# Fitting a minibinder to a recombinase catalytic domain

A phenylalanine sits on a strand of this target, offering a partner both an aromatic ring to lean against and a backbone to pair with. The target is a resolvase/invertase-type recombinase catalytic domain-containing protein from Cunninghamellaceae, possibly just one domain of it, and the binder is a 93-residue miniprotein. All structures and binding outcomes here are computed predictions, not measurements.

Target sequence: MSRPMTTVGYARKSPGKERFDARCSLLRKLVKRLEDRGLCTKVFISPSSQSDEPIMLRDEKKDNSMFLASISSCMGDMKNFRAMLNKKFKPVRLVVIDYAGLSTEPNDVRGFFRQYPQIKELVIDHGLTFEVIDRGDLLDNDDVLSRFDCRTSPKHRSA

Starting binder: SRYYNYLVRASSPDGFEGTYPVERRTPEGEEADVAESLASWYERAVRRRLRRDDDDDDDDDDGDIVIEVYEIDRDGSSSRRRLLSSRRIRRRR

Computed backbone of the complex, before any changes:
């Protein structure tokens, strides 16, 4: 029996023009989906980050305290998630909603998983189905990694 | 390895039911091991939810939750599915 993993959810929303309370409502829906469908026990958010912004730079120069106060079930933003990863090495299953919910830059995804070896699995909630990707595939399998560049081509599936 | 489609089904006699279609790259012959890993993950998650609902006085022993993991067709159809793993979560305290 392998060590039990902590299942951690992460969600982001691109910058937009909606009012603060509307953005909070949208973010709460993402958090609830990660908790209910993704079975996450901890959830972190980036309330205003582009999908191509380098993952490790997200929220670093931002004060998200208003968003986090409004979405009290969240554990924090990406700064807080990275701080947790730097302090604890218990295995992590990371759950996101769609590829773009993490990143549309494959090299950023690979770099993030390279930086945090305790993240053993990435789970993508596609709505109708979940996709589970082992860290080894993210590090070594360019076909799997290329799926994160989802703005350019349909997903490729090997048989 | 190639992509396989799994269906995780959680159900109980009192009508609780959840299904989780999962796609995962799996080396040939390791489908049952993957299914056991999926079942273990969902069992732990279900057990955490049951603890959070802390209403032990109202616990119903008829509400045992069964977690099943099937291999299903590549198109997501469950018309031809093969049971790979099954677990029962007892809710009686």

In the starting model, the binder's second strand runs alongside that phenylalanine, target Phe130, and its neighbor Val132. The binder's helix lies across target Thr7, Leu39 and Val123. Each variant is built on the best design so far, called the reference, and compared with it. Substitutions always refer to the binder.

1. P21I+R25F changes the second strand. Binder Pro21 rests against target Thr129 and shares a backbone hydrogen bond with Phe130, while binder Arg25 forms a salt bridge with target Asp137. The predicted effect on binding is strongly negative. The variant cannot be placed reliably on the target, and the starting design remains the reference. Phenylalanine cannot pair with a carboxylate, and losing proline may change the strand's shape, but either substitution could be responsible.

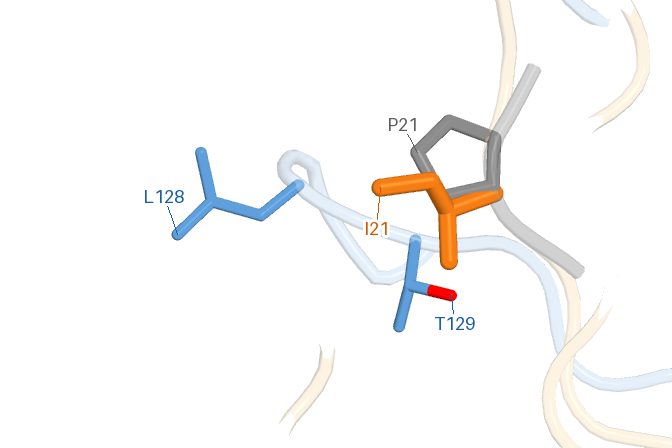
P21I near target Leu128 and Thr129, overlaid on the earlier design's pose, with the old side chain gray, the new one orange and target residues blue. In every panel, a dashed line is a polar contact in that particular model; the description keeps to bonds found in a majority of the models.

2. Y3F+E23D+R24L spans the first and second strands. Binder Tyr3 touches and hydrogen-bonds to target Glu131 and Arg147. Binder Glu23 pairs its backbone with target Phe130 and Val132, and binder Arg24 lies against Val132 while forming salt bridges with Glu121 and Asp134. With these changes, predicted affinity falls sharply. No dependable binding mode emerges, and the variant is dropped. Removing the tyrosine hydroxyl or the arginine charge could be costly, as could aspartate's poor fit to strand geometry.

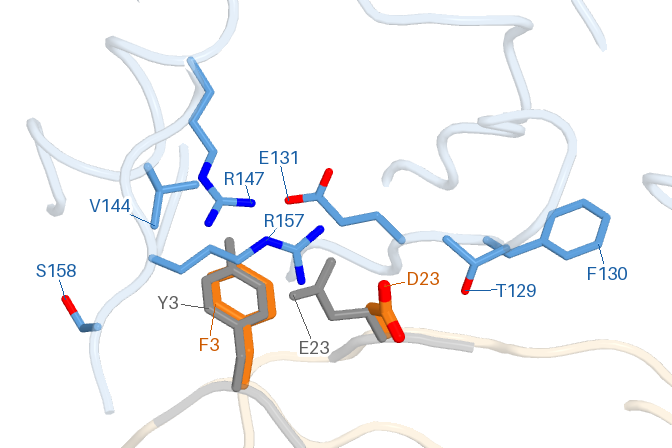
E23D and Y3F overlaid on the earlier design's pose, with target residues including Phe130, Glu131 and Arg147.

3. R24L+R44Q again replaces binder Arg24, the partner of target Glu121 and Asp134. It also replaces Arg44 in the binder's helix, which touches target Pro4 and sits near the similarly charged Arg93. The computed verdict is a severely impaired binder. Its position on the target is uncertain, and the reference stands. R24L is shared with the previous variant, which suggests that this acidic patch needs a positive partner, although the substitution is not tested alone.

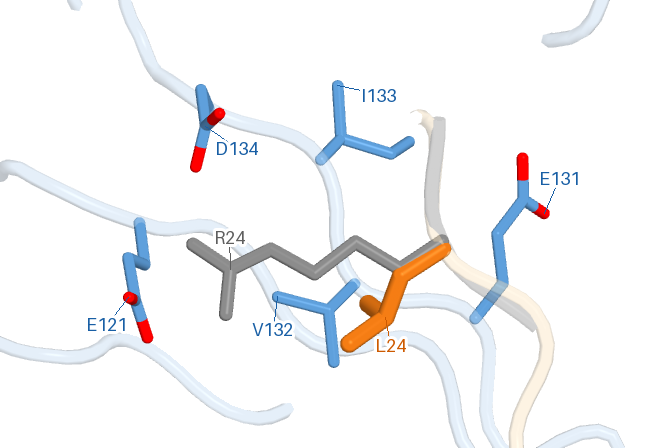
R24L overlaid on the earlier design's pose, with target residues including Glu121, Val132 and Asp134.

4. E23F isolates binder position 23, where glutamate pairs through its backbone with target Phe130 and Val132 but puts a negative charge near Glu131. The effect on modeled binding is negative. The complex has no trustworthy arrangement, so Glu23 stays. Removing a likely repulsion is not enough here, perhaps because a bulky, rigid ring is hard to accommodate beside the paired strands.

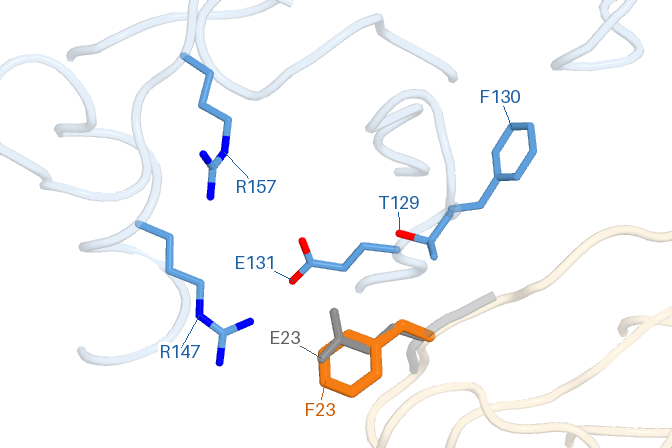
E23F with target residues including Phe130, Glu131 and Arg147.

5. G18H adds a side chain in the binder's second strand, where Gly18 has no lasting contact with the target. Predicted affinity rises substantially, and this variant becomes the reference. His18 has no consistent target partner in this model either, so the contacts do not explain the gain. One possibility is that replacing a flexible glycine steadies the strand that meets the target.

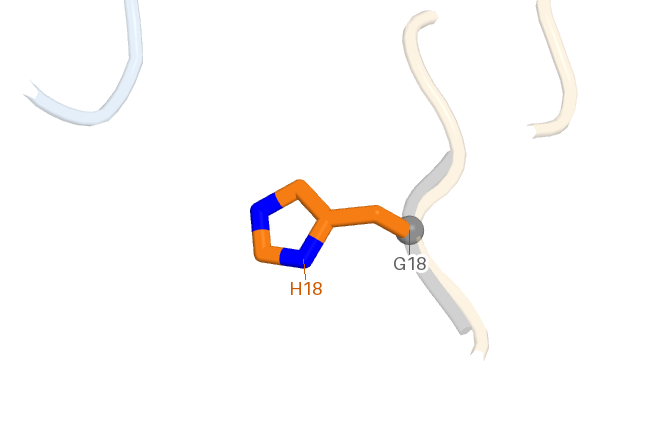
G18H, with no target residue close enough to be drawn.

6. R49F alters the binder's helix, where Arg49 hydrogen-bonds to the backbone of target Glu35. The predicted verdict is an impaired binder. Phe49 finds nothing to hold on to, and although binder Tyr3 gains contact with target Glu131, the substitution is discarded. This part of the target offers acidic side chains and a backbone carbonyl, which probably suit a hydrogen-bond donor better than a nonpolar ring.

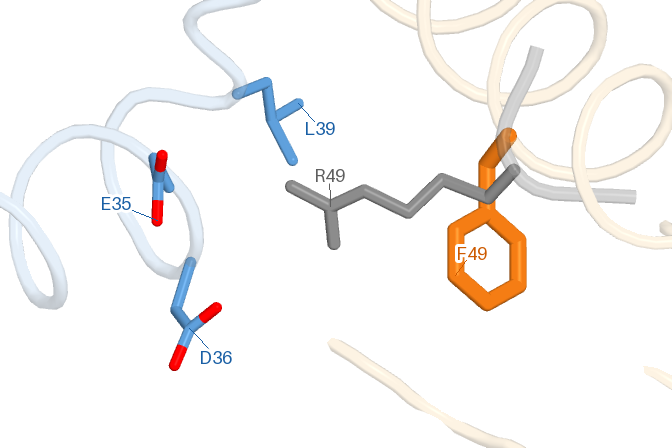
R49F with target Glu35, Asp36 and Leu39.

7. W41L+R49H changes two helix positions. Binder Trp41 nestles against target Thr7, Arg93 and Val123 and hydrogen-bonds to Thr7, while binder Arg49 reaches the backbone of target Glu35. The expected effect on binding is strongly negative. The model yields no convincing complex, and the reference is unchanged. Leucine has neither the breadth of tryptophan nor its ring NH, making W41L a plausible cause, but the shorter reach of His49 could contribute.

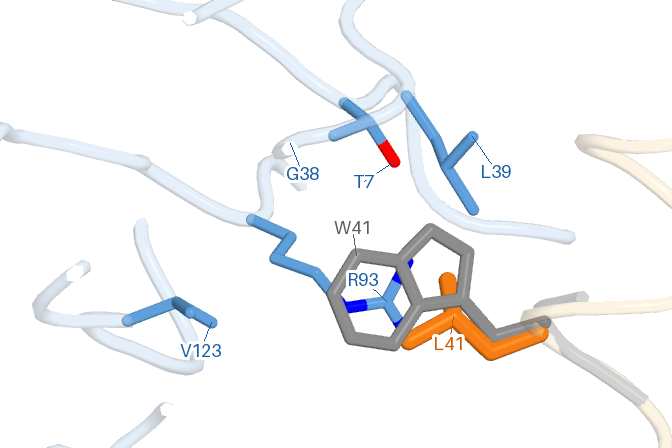
W41L overlaid on the earlier design's pose, with target Thr7, Gly38, Leu39, Arg93 and Val123.

8. Y20M+A45G edits both strand and helix. Binder Tyr20 lies against target Arg37 and Phe130, and binder Ala45 against target Leu39. Modeled affinity rises, and the pair is carried forward as the new reference. Met20 keeps the Phe130 contact but leaves Arg37, while Gly45 only grazes Leu39. Binder Trp41 moves its hydrogen bond from target Thr7 to the backbone of Gly38. The slimmer side chains may let the binder settle differently, though neither substitution can be credited alone.

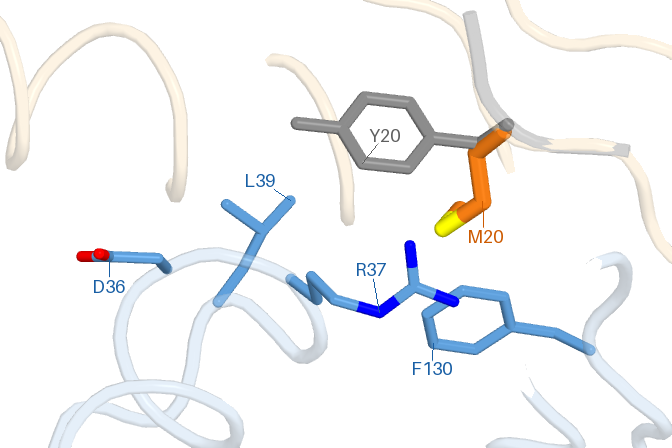
Y20M with target Asp36, Arg37, Leu39 and Phe130.

9. L38F+V46L+R90P replaces Leu38 and Val46 in the binder's helix and Arg90 in a binder loop, none of which consistently touches the target. The computed verdict is an improved binder, and all three enter the reference. Phe38 now reaches target Val132 and Leu46 reaches target Leu39, while Pro90 stays clear of the interface. Binder Val22 and Trp41 gain contact with target Phe130, and binder Tyr3 loses its packing against Arg147. Larger hydrophobic side chains probably fill gaps over these nonpolar residues, although the individual contributions are unresolved.

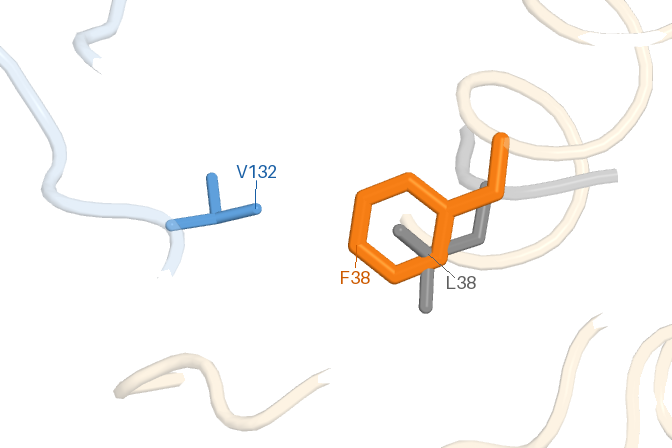
L38F with target Val132.

10. R25N+S40D+G45E acts on binder Arg25, salt-bridged to target Asp137, and on two binder helix residues: Ser40, which has no regular partner, and Gly45, which brushes target Leu39. The predicted effect on binding is neutral, so the reference is kept. Asn25 hydrogen-bonds to target Asp137 and Asp40 to target Ser2, while Glu45 lies against Leu39 and hydrogen-bonds to Thr41. Binder Trp41 switches back from target Gly38 to Thr7, and binder Pro21 loses Thr129. Gains and losses may cancel, and a salt bridge at position 25 appears dispensable in this combination.

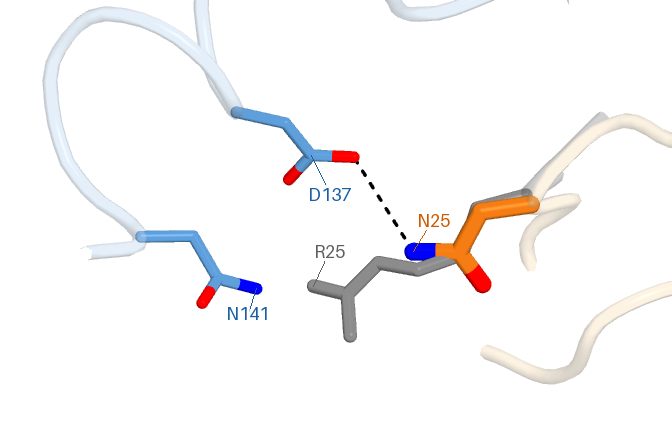
R25N with target Asp137 and Asn141.

11. R49Q revisits binder Arg49, which in the current reference touches target Asp36 and forms a salt bridge with it. Predicted affinity holds steady, and the substitution is not adopted. Gln49 hydrogen-bonds to the backbone of target Glu35 instead, and binder Trp41 loses contact with Phe130. Together with R49F, this suggests that a long, polar donor matters more here than the charge itself.

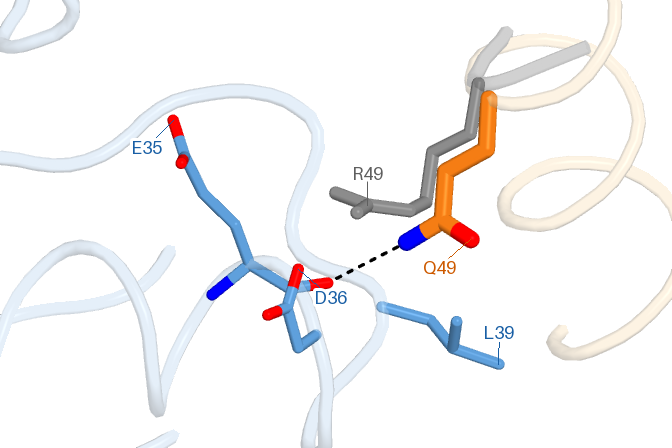
R49Q with target Glu35, Asp36 and Leu39.

12. E23T replaces the binder glutamate that pairs with the target strand and sits near Glu131. The modeled verdict is an equivalent binder, leaving the reference as it is. Thr23 preserves the backbone bonds to target Phe130 and Val132 and removes the charge conflict. Binder His18 picks up target Arg37 and Leu39, while binder Trp41 loses Phe130. Threonine suits strands, and the lack of a gain suggests that the repulsion costs little.

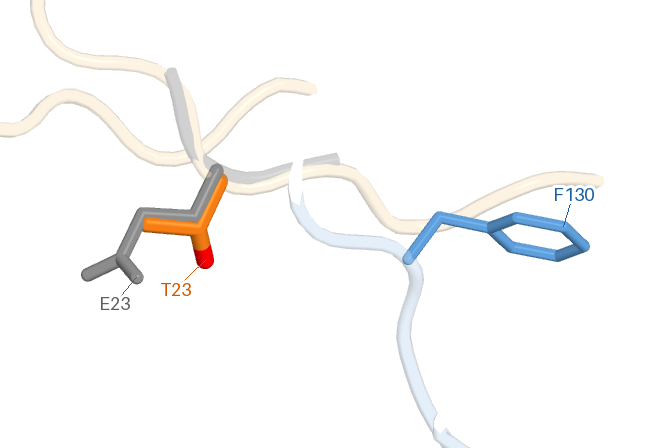
E23T with target Phe130.

13. E23M+R44E+R48T combines that strand position, next to target Glu131, with two in the helix. Binder Arg44 touches target Pro4 and is now close to the positive Lys90, while binder Arg48 rests on target Thr41. The computed effect on binding is neutral, and none of the three is retained. Met23 keeps the backbone pairing and leans on Glu131, Thr48 still meets Thr41, and Glu44 has no stable partner. Binder Val22 loses target Val132, and binder Arg49 gains a bond to the Glu35 backbone. Relieving like-charge pairs may simply offset the lost packing.

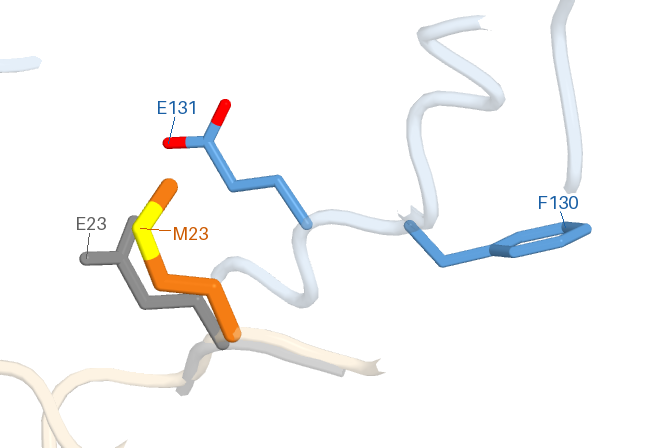
E23M with target Phe130 and Glu131.

14. D53R reverses a charge in a binder loop, where Asp53 makes no persistent contact with the target. Expected affinity holds steady, so the reference keeps its aspartate. Arg53 also stays off the target, although binder Arg49 gains a hydrogen bond to the backbone of target Glu35. The position is probably too far from the interface for its charge to matter much.

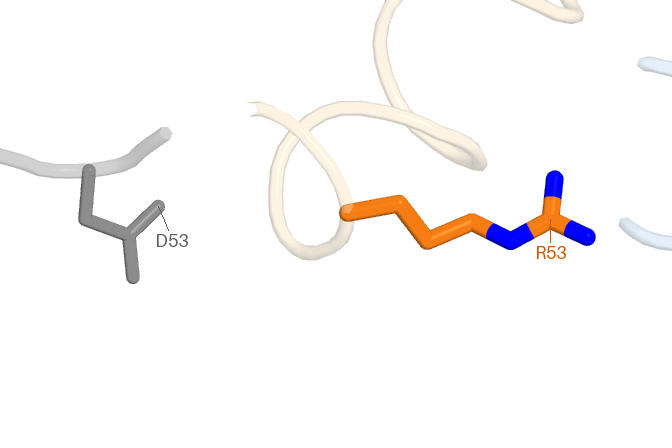
D53R with the old binder overlaid on the new pose and no target residue close enough to be drawn.

15. G45E, this time alone, replaces the binder glycine that skims target Leu39. The predicted verdict is an equivalent binder, and Gly45 stays. Glu45 again contacts Leu39 and hydrogen-bonds to target Thr41. Binder His18 gains Leu39 and binder Arg49 bonds to the Glu35 backbone, but binder Trp41 trades target Gly38 for a bond to Thr7, and binder Pro21 loses Thr129. These shifts also occur in variant 10, suggesting that a side chain here rearranges the contacts without a net benefit.

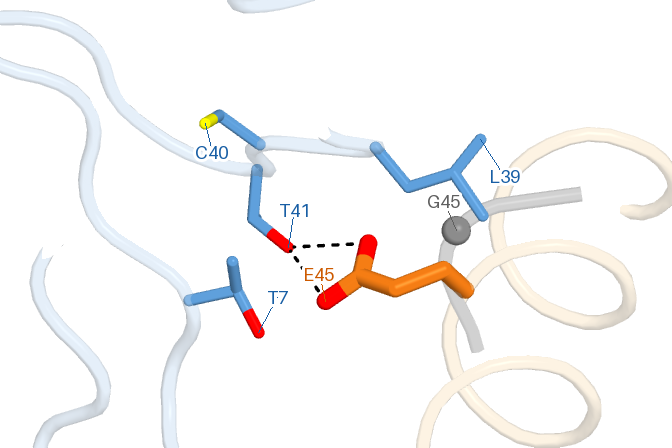
G45E with target Thr7, Leu39, Cys40 and Thr41.

16. Y42L shrinks binder Tyr42, a helix residue lying against target Leu39. The modeled effect on binding is neutral, and the reference is retained. Leu42 maintains that contact, and binder Arg48 gains a hydrogen bond to the backbone of target Thr41. Binder Val22 and Trp41 lose target Phe130, and binder Arg49 loses its salt bridge to Asp36. Hydrophobic cover for Leu39 seems sufficient here, with or without a ring.

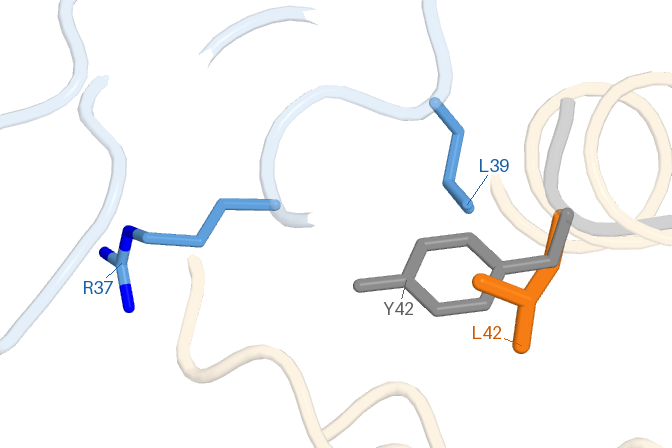
Y42L with target Arg37 and Leu39.

The best design overall is variant 9, which carries G18H+Y20M+L38F+A45G+V46L+R90P. It is predicted to bind far better than the starting design, with a confidently modeled interface. In this model, binder His18 hydrogen-bonds to the backbone of target Asp36, and binder Ser37 to target Arg93.

Final binder: SRYYNYLVRASSPDGFEHTMPVERRTPEGEEADVAESFASWYERGLRRRLRRDDDDDDDDDDGDIVIEVYEIDRDGSSSRRRLLSSRRIPRRR

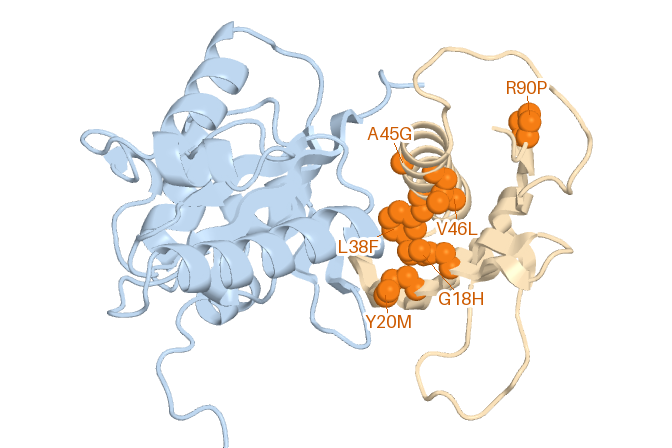
The whole final complex, with the target pale blue, the binder pale orange and side chains that differ from the start shown as orange spheres.

The predictions favor a binder that pairs a strand with target Phe130 and Val132, through the backbone of binder positions 21 and 23, and covers the nearby nonpolar surface. Binder Met20 and Val22 meet Phe130, Phe38 meets Val132, and Tyr42 and Leu46 cover Leu39. Binder Trp41 spans target Thr7, Gly38, Arg93, Val123 and Phe130, so a broad aromatic side chain looks worth keeping there. Histidine is strongly favored over glycine at binder position 18, for reasons that remain unclear.

Around this center, the predictions favor a positive side chain at binder position 24 for target Glu121 and Asp134, and hydrogen-bond donors at 25 for Asp137 and at 49 for Glu35 or Asp36. Binder position 23 accepts glutamate, threonine or methionine, and positions 44, 45, 48 and 53 show some latitude. Phenylalanine at 23 or 49 is best avoided. R24L, W41L and P21I also deserve caution, since they appear only in variants with large predicted losses, though always alongside other substitutions.